# Reshaping a nanobody against a methyltransferase domain

The target is a methyltransferase domain-containing protein from Bacillales.

Target sequence: MRNNYLDLLAYFGIGGAHPGGLPLTKSILRNEAIGPSNSVLDIGCGTGQTAEYIVTQFNCPVTALDNHPIMVEKANERFKNKNYNVTIVNGNVENLPLPNNSFNFILSESVVTFTSISKSLQELYRVLMKNGTMILIEMTAEQTLTEEMKIKICDFYGIKEILSENEWKARIHEAGFDKIQIVNISTELVQSEINDLNPSPNIDIKYYDIWDQHNELTDEIDSQLGYRAFRCSRS

Starting nanobody, numbered sequentially: QLQLVESGGGLVQAGGSLRLSCTASGSMRVAGWFRQGPGKEREFVAVIFWSDGATYYVDSVKGRFTISRDNAKNTLYLQMNSLKSEDTAVYYCAARALDRSDPNTYWGKGTRVTVSS

Here is the predicted structure of the unmutated complex.
Amino acid sequence: MRNNYLDLLAYFGIGGAHPGGLPLTKSILRNEAIGPSNSVLDIGCGTGQTAEYIVTQFNCPVTALDNHPIMVEKANERFKNKNYNVTIVNGNVENLPLPNNSFNFILSESVVTFTSISKSLQELYRVLMKNGTMILIEMTAEQTLTEEMKIKICDFYGIKEILSENEWKARIHEAGFDKIQIVNISTELVQSEINDLNPSPNIDIKYYDIWDQHNELTDEIDSQLGYRAFRCSRS
Amino acid sequence: QLQLVESGGGLVQAGGSLRLSCTASGSMRVAGWFRQGPGKEREFVAVIFWSDGATYYVDSVKGRFTISRDNAKNTLYLQMNSLKSEDTAVYYCAARALDRSDPNTYWGKGTRVTVSS
Repeated sequence: MRNNYLDLLAYFGIGGAHPGGLPLTKSILRNEAIGPSNSVLDIGCGTGQTAEYIVTQFNCPVTALDNHPIMVEKANERFKNKNYNVTIVNGNVENLPLPNNSFNFILSESVVTFTSISKSLQELYRVLMKNGTMILIEMTAEQTLTEEMKIKICDFYGIKEILSENEWKARIHEAGFDKIQIVNISTELVQSEINDLNPSPNIDIKYYDIWDQHNELTDEIDSQLGYRAFRCSRS
Repeated sequence: QLQLVESGGGLVQAGGSLRLSCTASGSMRVAGWFRQGPGKEREFVAVIFWSDGATYYVDSVKGRFTISRDNAKNTLYLQMNSLKSEDTAVYYCAARALDRSDPNTYWGKGTRVTVSS
């Protein structure tokens, strides 16, 4: 499915495009017991920035998946001739081309909200090993989010629903995860820093316009939308 | 229905300077310059956001070219300094209209810049 905002991220090669960026992700991952015995799935890997951090810091095999062909291309270029244990997969999180019980750690950064949430969570549960852990970082509706603003956000980002914290917990539980912890909260979205860009050479002026609209909307949203990092366990 | 008219192209020696203008028939939200060199595909050069004046440039022109605007005249400028032979191209302005309901990208007909060595 083509999505103007996801296309913008891909054309500009924006890494760490979730709230908190790569610094948040590093902070969360350092508190996990990840090491050489782990098999890690990175969902919505983008240009591969997070996957590179995981493989170099924890010395474990990483499968990095994205369904956007431009992101996959940029991720492949990142790992070209670098001999890291990273496998890039072009795939859809709603129907993963991966076997059951394949990973003991899954990281999903701001991907599931752009999909059929229940389908995606069911697939993530399926591929996670028993006693495995998933870190899910997602935009989250705050109590101040108005219906008018919700419509604007959904229309601009091409998403069907914006979940509150309790709604996320319910959906995660319905998918089969039986222990859900919140390991990070913010009541504000933070825009990505320009230093994590990998732009394509000929970006249509349309996408500069979309970027400007994104910045304007983010200012208008203010504290009505935040994020949560959920630590989800499968027994 | 935004109309864009470029001007200011011409012949200039390497190391020289040239200033391009693009006048629009209406207000713009985002505007920029693209160029097409001989036998090449059109490429991005520079963009300016009308709301806050933020700019972005392709690496090959950064530090040499400056994009700017005059809101009162609905006019976009490109100041090109330290010109090189590889800057030889037809330069096009492109814009998105201020009205967000207009989905179109509008293009000028181009102005030719020739840099002689």

All structures and outcomes here are computed predictions that no experiment has checked.

## 1. R29D and F49H

The binder's R29 forms a salt bridge with target D209, and its F49 rests against target Y208 and D212. How do R29D and F49H change binding?

They sharply erode predicted binding, and the starting sequence remains the working design. The variant has no reliable placement. Charge repulsion at 29 and a more polar ring at 49 could both contribute.

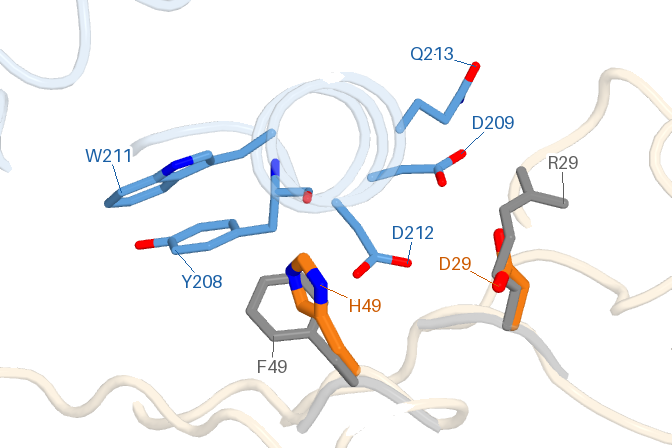
R29D and F49H overlaid on the earlier pose near target Y208, D209 and D212, with old side chains gray, new ones orange and target residues blue. Dashes in these pictures mark polar contacts in a single prediction; the discussion ignores those that don't recur across predictions.

## 2. F49R

Binder F49 lies against target Y208 and D212. Briefly, what does F49R alone do to binding?

It greatly impairs it in the model, leaving no convincing bound arrangement. Although target D212 is acidic, this spot probably needs a nonpolar side chain more than a positive charge.

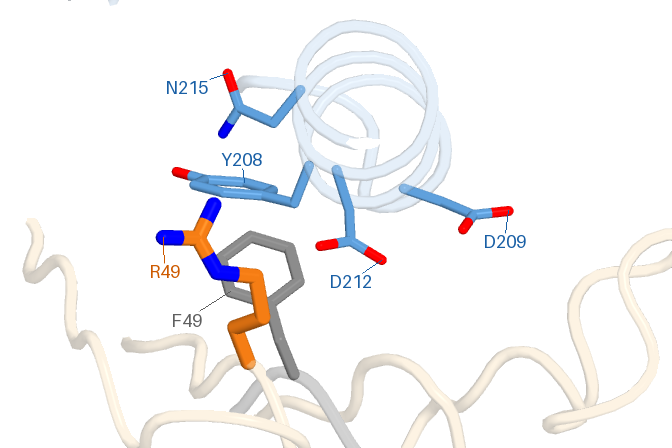
F49R beside target Y208, D209, D212 and N215.

## 3. G32Y and R100Y

Binder G32 grazes target I205, while binder R100 pairs with target E216. Are G32Y and R100Y a good idea or a bad one for binding?

A bad idea: predicted binding drops steeply, and the nanobody's position becomes uncertain. Tyrosine may not fit where glycine sits, though the two replacements are not separated here.

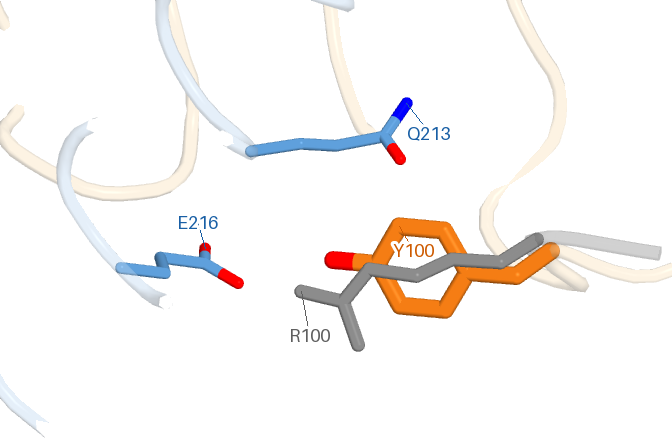
R100Y overlaid on the earlier pose near target Q213 and E216.

## 4. A31F

Binder A31 only brushes target I205. Does A31F tend to improve or spoil binding?

It is predicted to improve it, and this variant becomes the working design. F31 makes no lasting target contact, but binder F49 now reaches target W211, and binder S51 gains hydrogen bonds to target D212. The benefit seems indirect, perhaps through a change in how the loops sit.

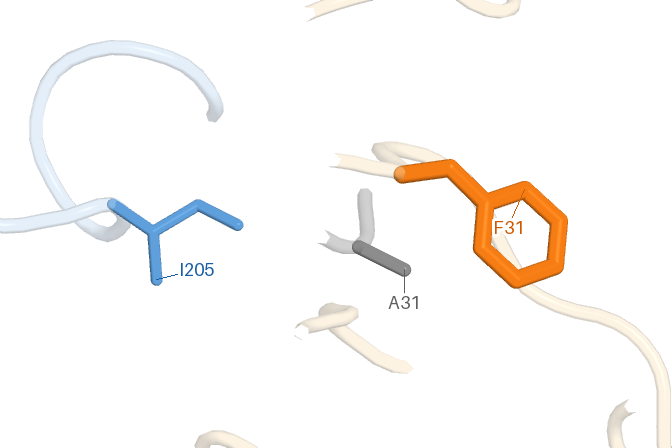
A31F near target I205.

## 5. R29H

In the new working design, R29 forms its salt bridge with target E216. Is binding impaired by R29H?

Yes, modelled binding is impaired. H29 has no stable partner on the target. Losing the charge pair probably outweighs a new backbone hydrogen bond from binder W50 to target D212.

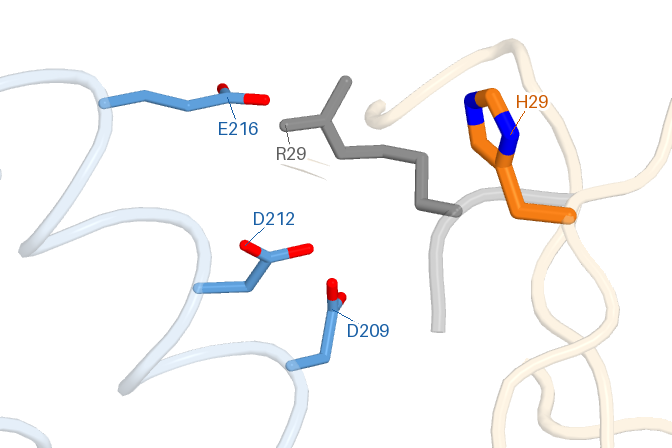
R29H with target D209, D212 and E216.

## 6. F49L

Binder F49 now contacts target Y208, W211 and D212. How does F49L change binding?

It leaves predicted binding about as it is, and the working design keeps F49. Leucine gives up target W211 but retains Y208 and D212, suggesting that a nonpolar side chain can serve without a ring.

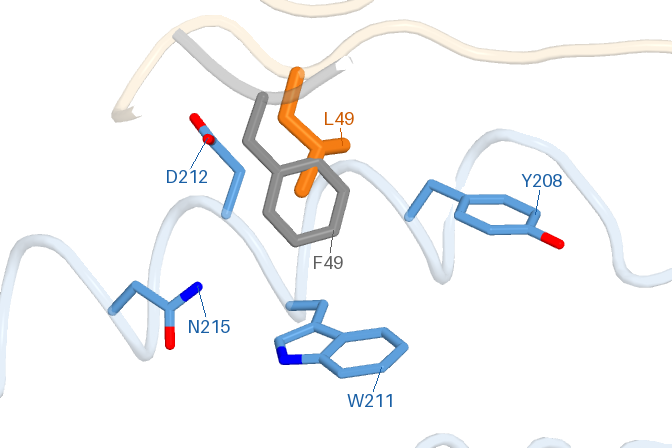
F49L beside target Y208, W211 and D212.

## 7. S51G

Binder S51 hydrogen-bonds to target D212 through both backbone and side chain, and leans on target E216. In short, what does S51G do to binding?

It impairs predicted binding. Glycine hardly meets target D212, and binder Y56 loses contact with target W211. Removing the hydroxyl and loosening the backbone probably undo a useful anchor.

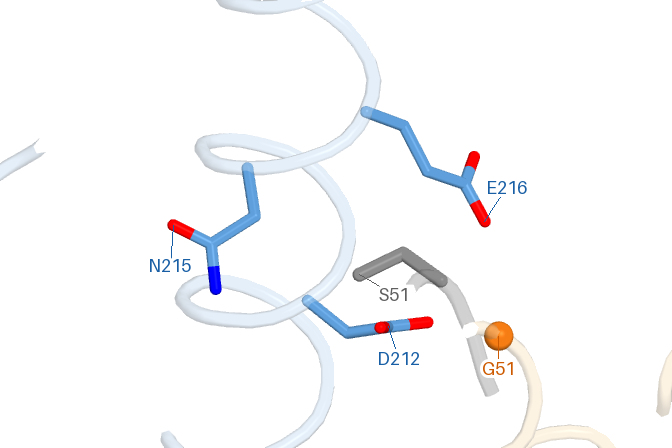
S51G near target D212, N215 and E216.

## 8. Y56L

Binder Y56 sits against target W211. Y56L: good idea or bad idea for binding?

Bad idea, as computed binding drops. Leucine touches target F12 instead, and binder W50 gains a backbone hydrogen bond to target D212. Neither seems to make up for the lost aromatic contact.

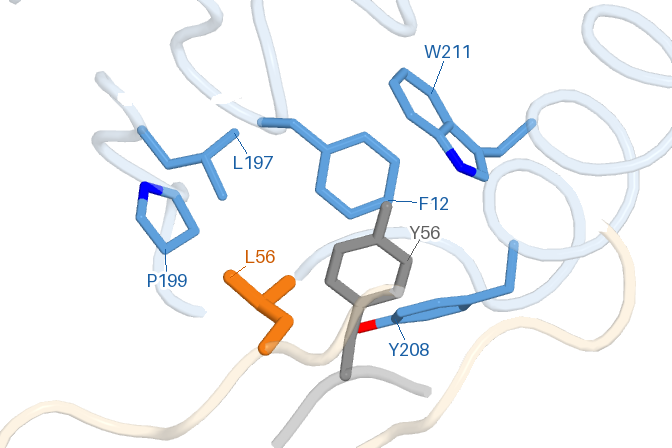
Y56L among target F12, Y208 and W211.

## 9. R29K and F49W

Binder R29 pairs with target E216, and binder F49 covers target Y208, W211 and D212. Do R29K and F49W tend to improve or spoil binding?

They are predicted to spoil it badly. K29 pairs with target D209, while W49 contacts target F12, I194, W211 and D212 and hydrogen-bonds to the Y208 backbone. Despite these and other new contacts, the nanobody shifts and its V30 leaves target I205 and D209. The larger ring may be pushing it out of place.

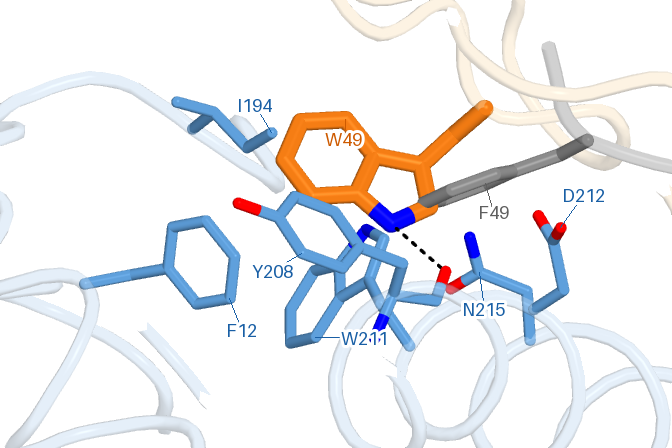
F49W among target F12, I194, Y208, W211 and D212.

## 10. R29N and S51R

Binder R29 and S51 both meet target E216, and S51 also hydrogen-bonds to target D212. Is binding impaired by R29N with S51R?

Yes, severely, according to the model, which finds no dependable complex. Asparagine cannot keep the salt bridge, and arginine may disrupt the serine's hydrogen bonds.

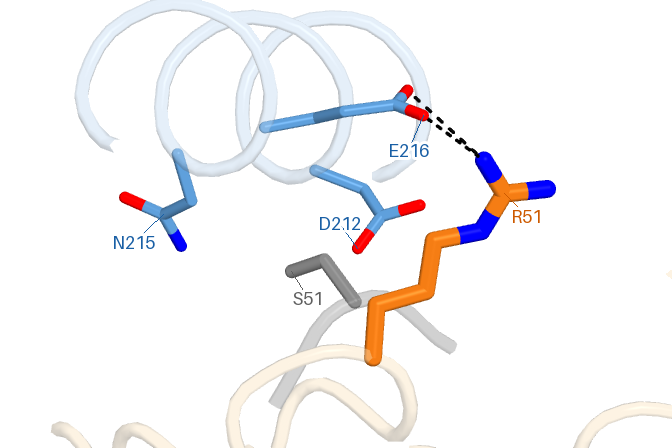
S51R near target D212, N215 and E216.

## 11. S51Y and R100Y

Binder S51 engages target D212 and E216. Binder R100 touches target Q213 and forms a salt bridge with E216. How do S51Y and R100Y change binding?

They boost predicted binding, and both enter the working design. Y51 keeps the backbone bond to target D212, spreads across N215, E216 and D219, and hydrogen-bonds to D219. Y100 retains target Q213 and hydrogen-bonds to E216, while binder Y56 moves from target W211 to Y208.

Tyrosine's broad ring and hydroxyl plausibly suit this polar helix, though neither replacement can be credited alone. The result also casts suspicion on G32Y in variant 3.

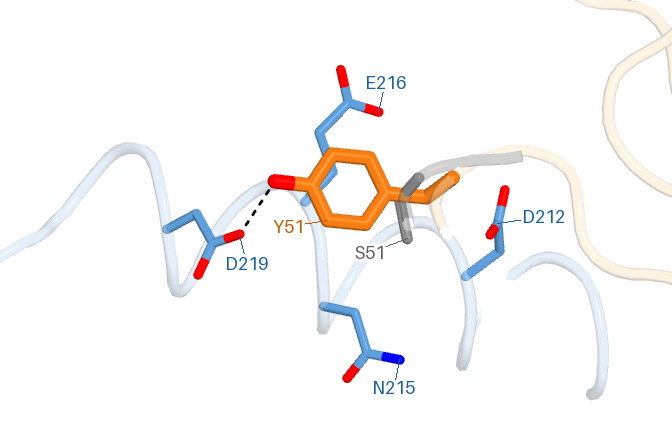
S51Y alongside target D212, N215, E216 and D219.

## 12. F31A and R96T

Binder F31 skims target I205. Binder R96 lies across target I205, K206 and D209, forming a salt bridge with the last. Are F31A and R96T a good or a bad idea for binding?

A good idea: predicted affinity rises, and the working design takes both. The restored A31 still only skims target I205. T96 touches and hydrogen-bonds to target D209, and binder T105 gains contact with target K206. A compact, neutral residue may sit more comfortably near that lysine, although the reversal at 31 could also matter.

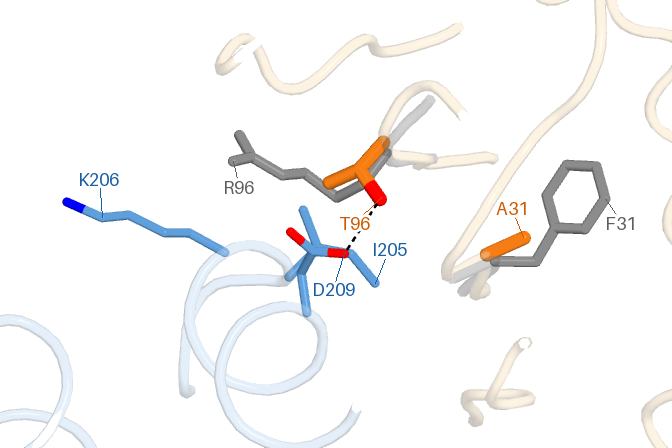
R96T and F31A near target I205, K206 and D209.

## 13. Y51S and Y100P

Binder Y51 spans target D212, N215, E216 and D219, and binder Y100 meets target Q213 and E216. Briefly, what do Y51S and Y100P do to binding?

They greatly impair modelled binding. S51 scarcely reaches target D212, and P100 holds no contact. Binder V30 and W50 lose target D212, and binder F49 loses target W211. Removing both rings probably loosens the wider interface, even though binder R29 regains target E216.

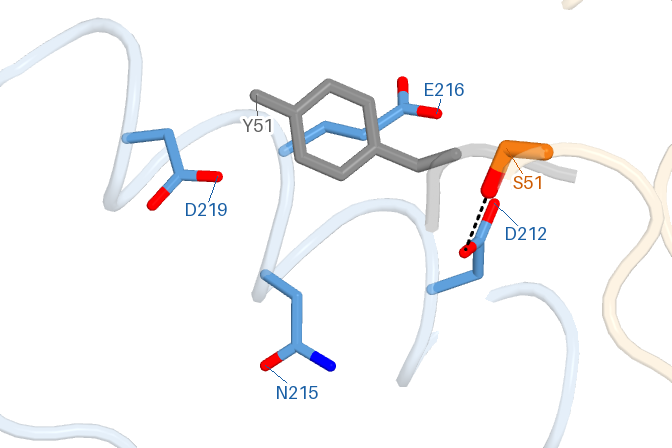
Y51S beside target D212, N215, E216 and D219.

## 14. R29Y and F49Y

Binder R29 now pairs with target D209 and touches Q213, while binder F49 meets target Y208, W211 and D212. Do R29Y and F49Y tend to improve or spoil binding?

They are expected to spoil it severely, and no trustworthy placement emerges. Possible causes are the lost salt bridge and a hydroxyl forced into a snug site.

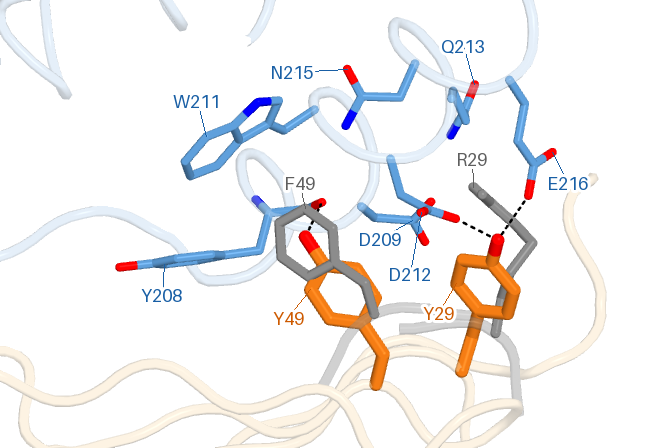
F49Y and R29Y with target Y208, D209, W211 and D212.

## 15. Y51R and Y100K

Binder Y51 hydrogen-bonds to target D212 and D219, and binder Y100 to target E216. Is binding impaired by Y51R with Y100K?

Yes, predicted binding is impaired. R51 forms a salt bridge with target D212 and K100 with target E216, but binder V30 and W50 lose their D212 contacts. Matching charges seems a poor substitute for the fit of the tyrosines.

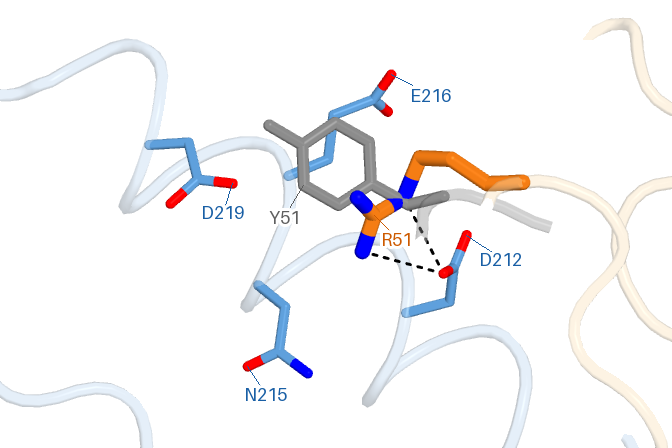
Y51R near target D212, N215, E216 and D219.

## 16. R29N and Y51K

Binder R29 contacts target D209 and Q213, and binder Y51 lies along the target helix from D212 to D219. How do R29N and Y51K change binding?

They sharply erode computed binding. N29 hydrogen-bonds to target D209 and D212, and K51 pairs with target E216. Binder V47 and Y100 gain contacts, but binder V30, F44 and F49 lose their links to target D212, N202 and W211, respectively. The rearranged interface apparently fits less well.

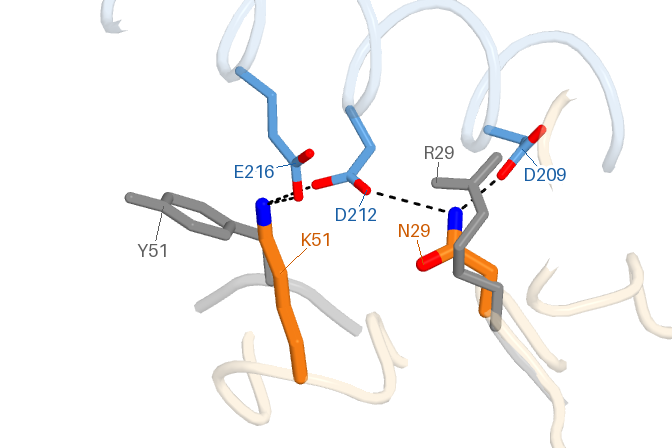
Y51K and R29N near target D209, D212 and E216, with the old binder overlaid on the new pose.

## The resulting design

Variant 12 is the best overall, with far better predicted binding than the start. It carries S51Y, R96T and R100Y, with position 31 back to alanine.

Final sequence: QLQLVESGGGLVQAGGSLRLSCTASGSMRVAGWFRQGPGKEREFVAVIFWYDGATYYVDSVKGRFTISRDNAKNTLYLQMNSLKSEDTAVYYCAATALDYSDPNTYWGKGTRVTVSS

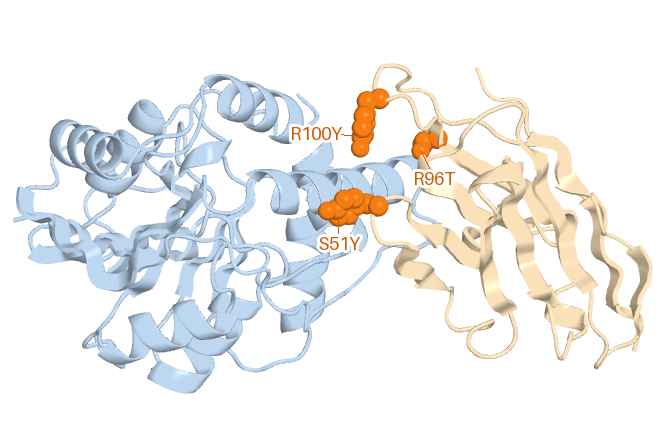
The final complex, with the target pale blue, the binder pale orange and the side chains that differ from the start as orange spheres.

## What this target wants from a binder

The predictions favor a binder that follows the target's acidic helix from I205 to D219. Binder V30, F34, F44, V47, F49 and Y56 cover the nonpolar patch formed by target I205, Y208 and W211. Position 49 does best with phenylalanine or leucine, and 56 prefers tyrosine to leucine.

Along the polar surface, the favored combination is tyrosine at binder 51 and 100, threonine at 96 and arginine at 29. Support for those two tyrosines and the threonine comes from paired replacements. Every variant that removes R29 fares worse, though only histidine is tested alone.

The predictions argue against arginine at binder 49 and glycine at 51. Less directly, they discourage larger or more polar rings at 49, bulk at 32 and positive charge at 51. Even on this acidic surface, close packing with hydrogen bonds tends to serve better than extra salt bridges.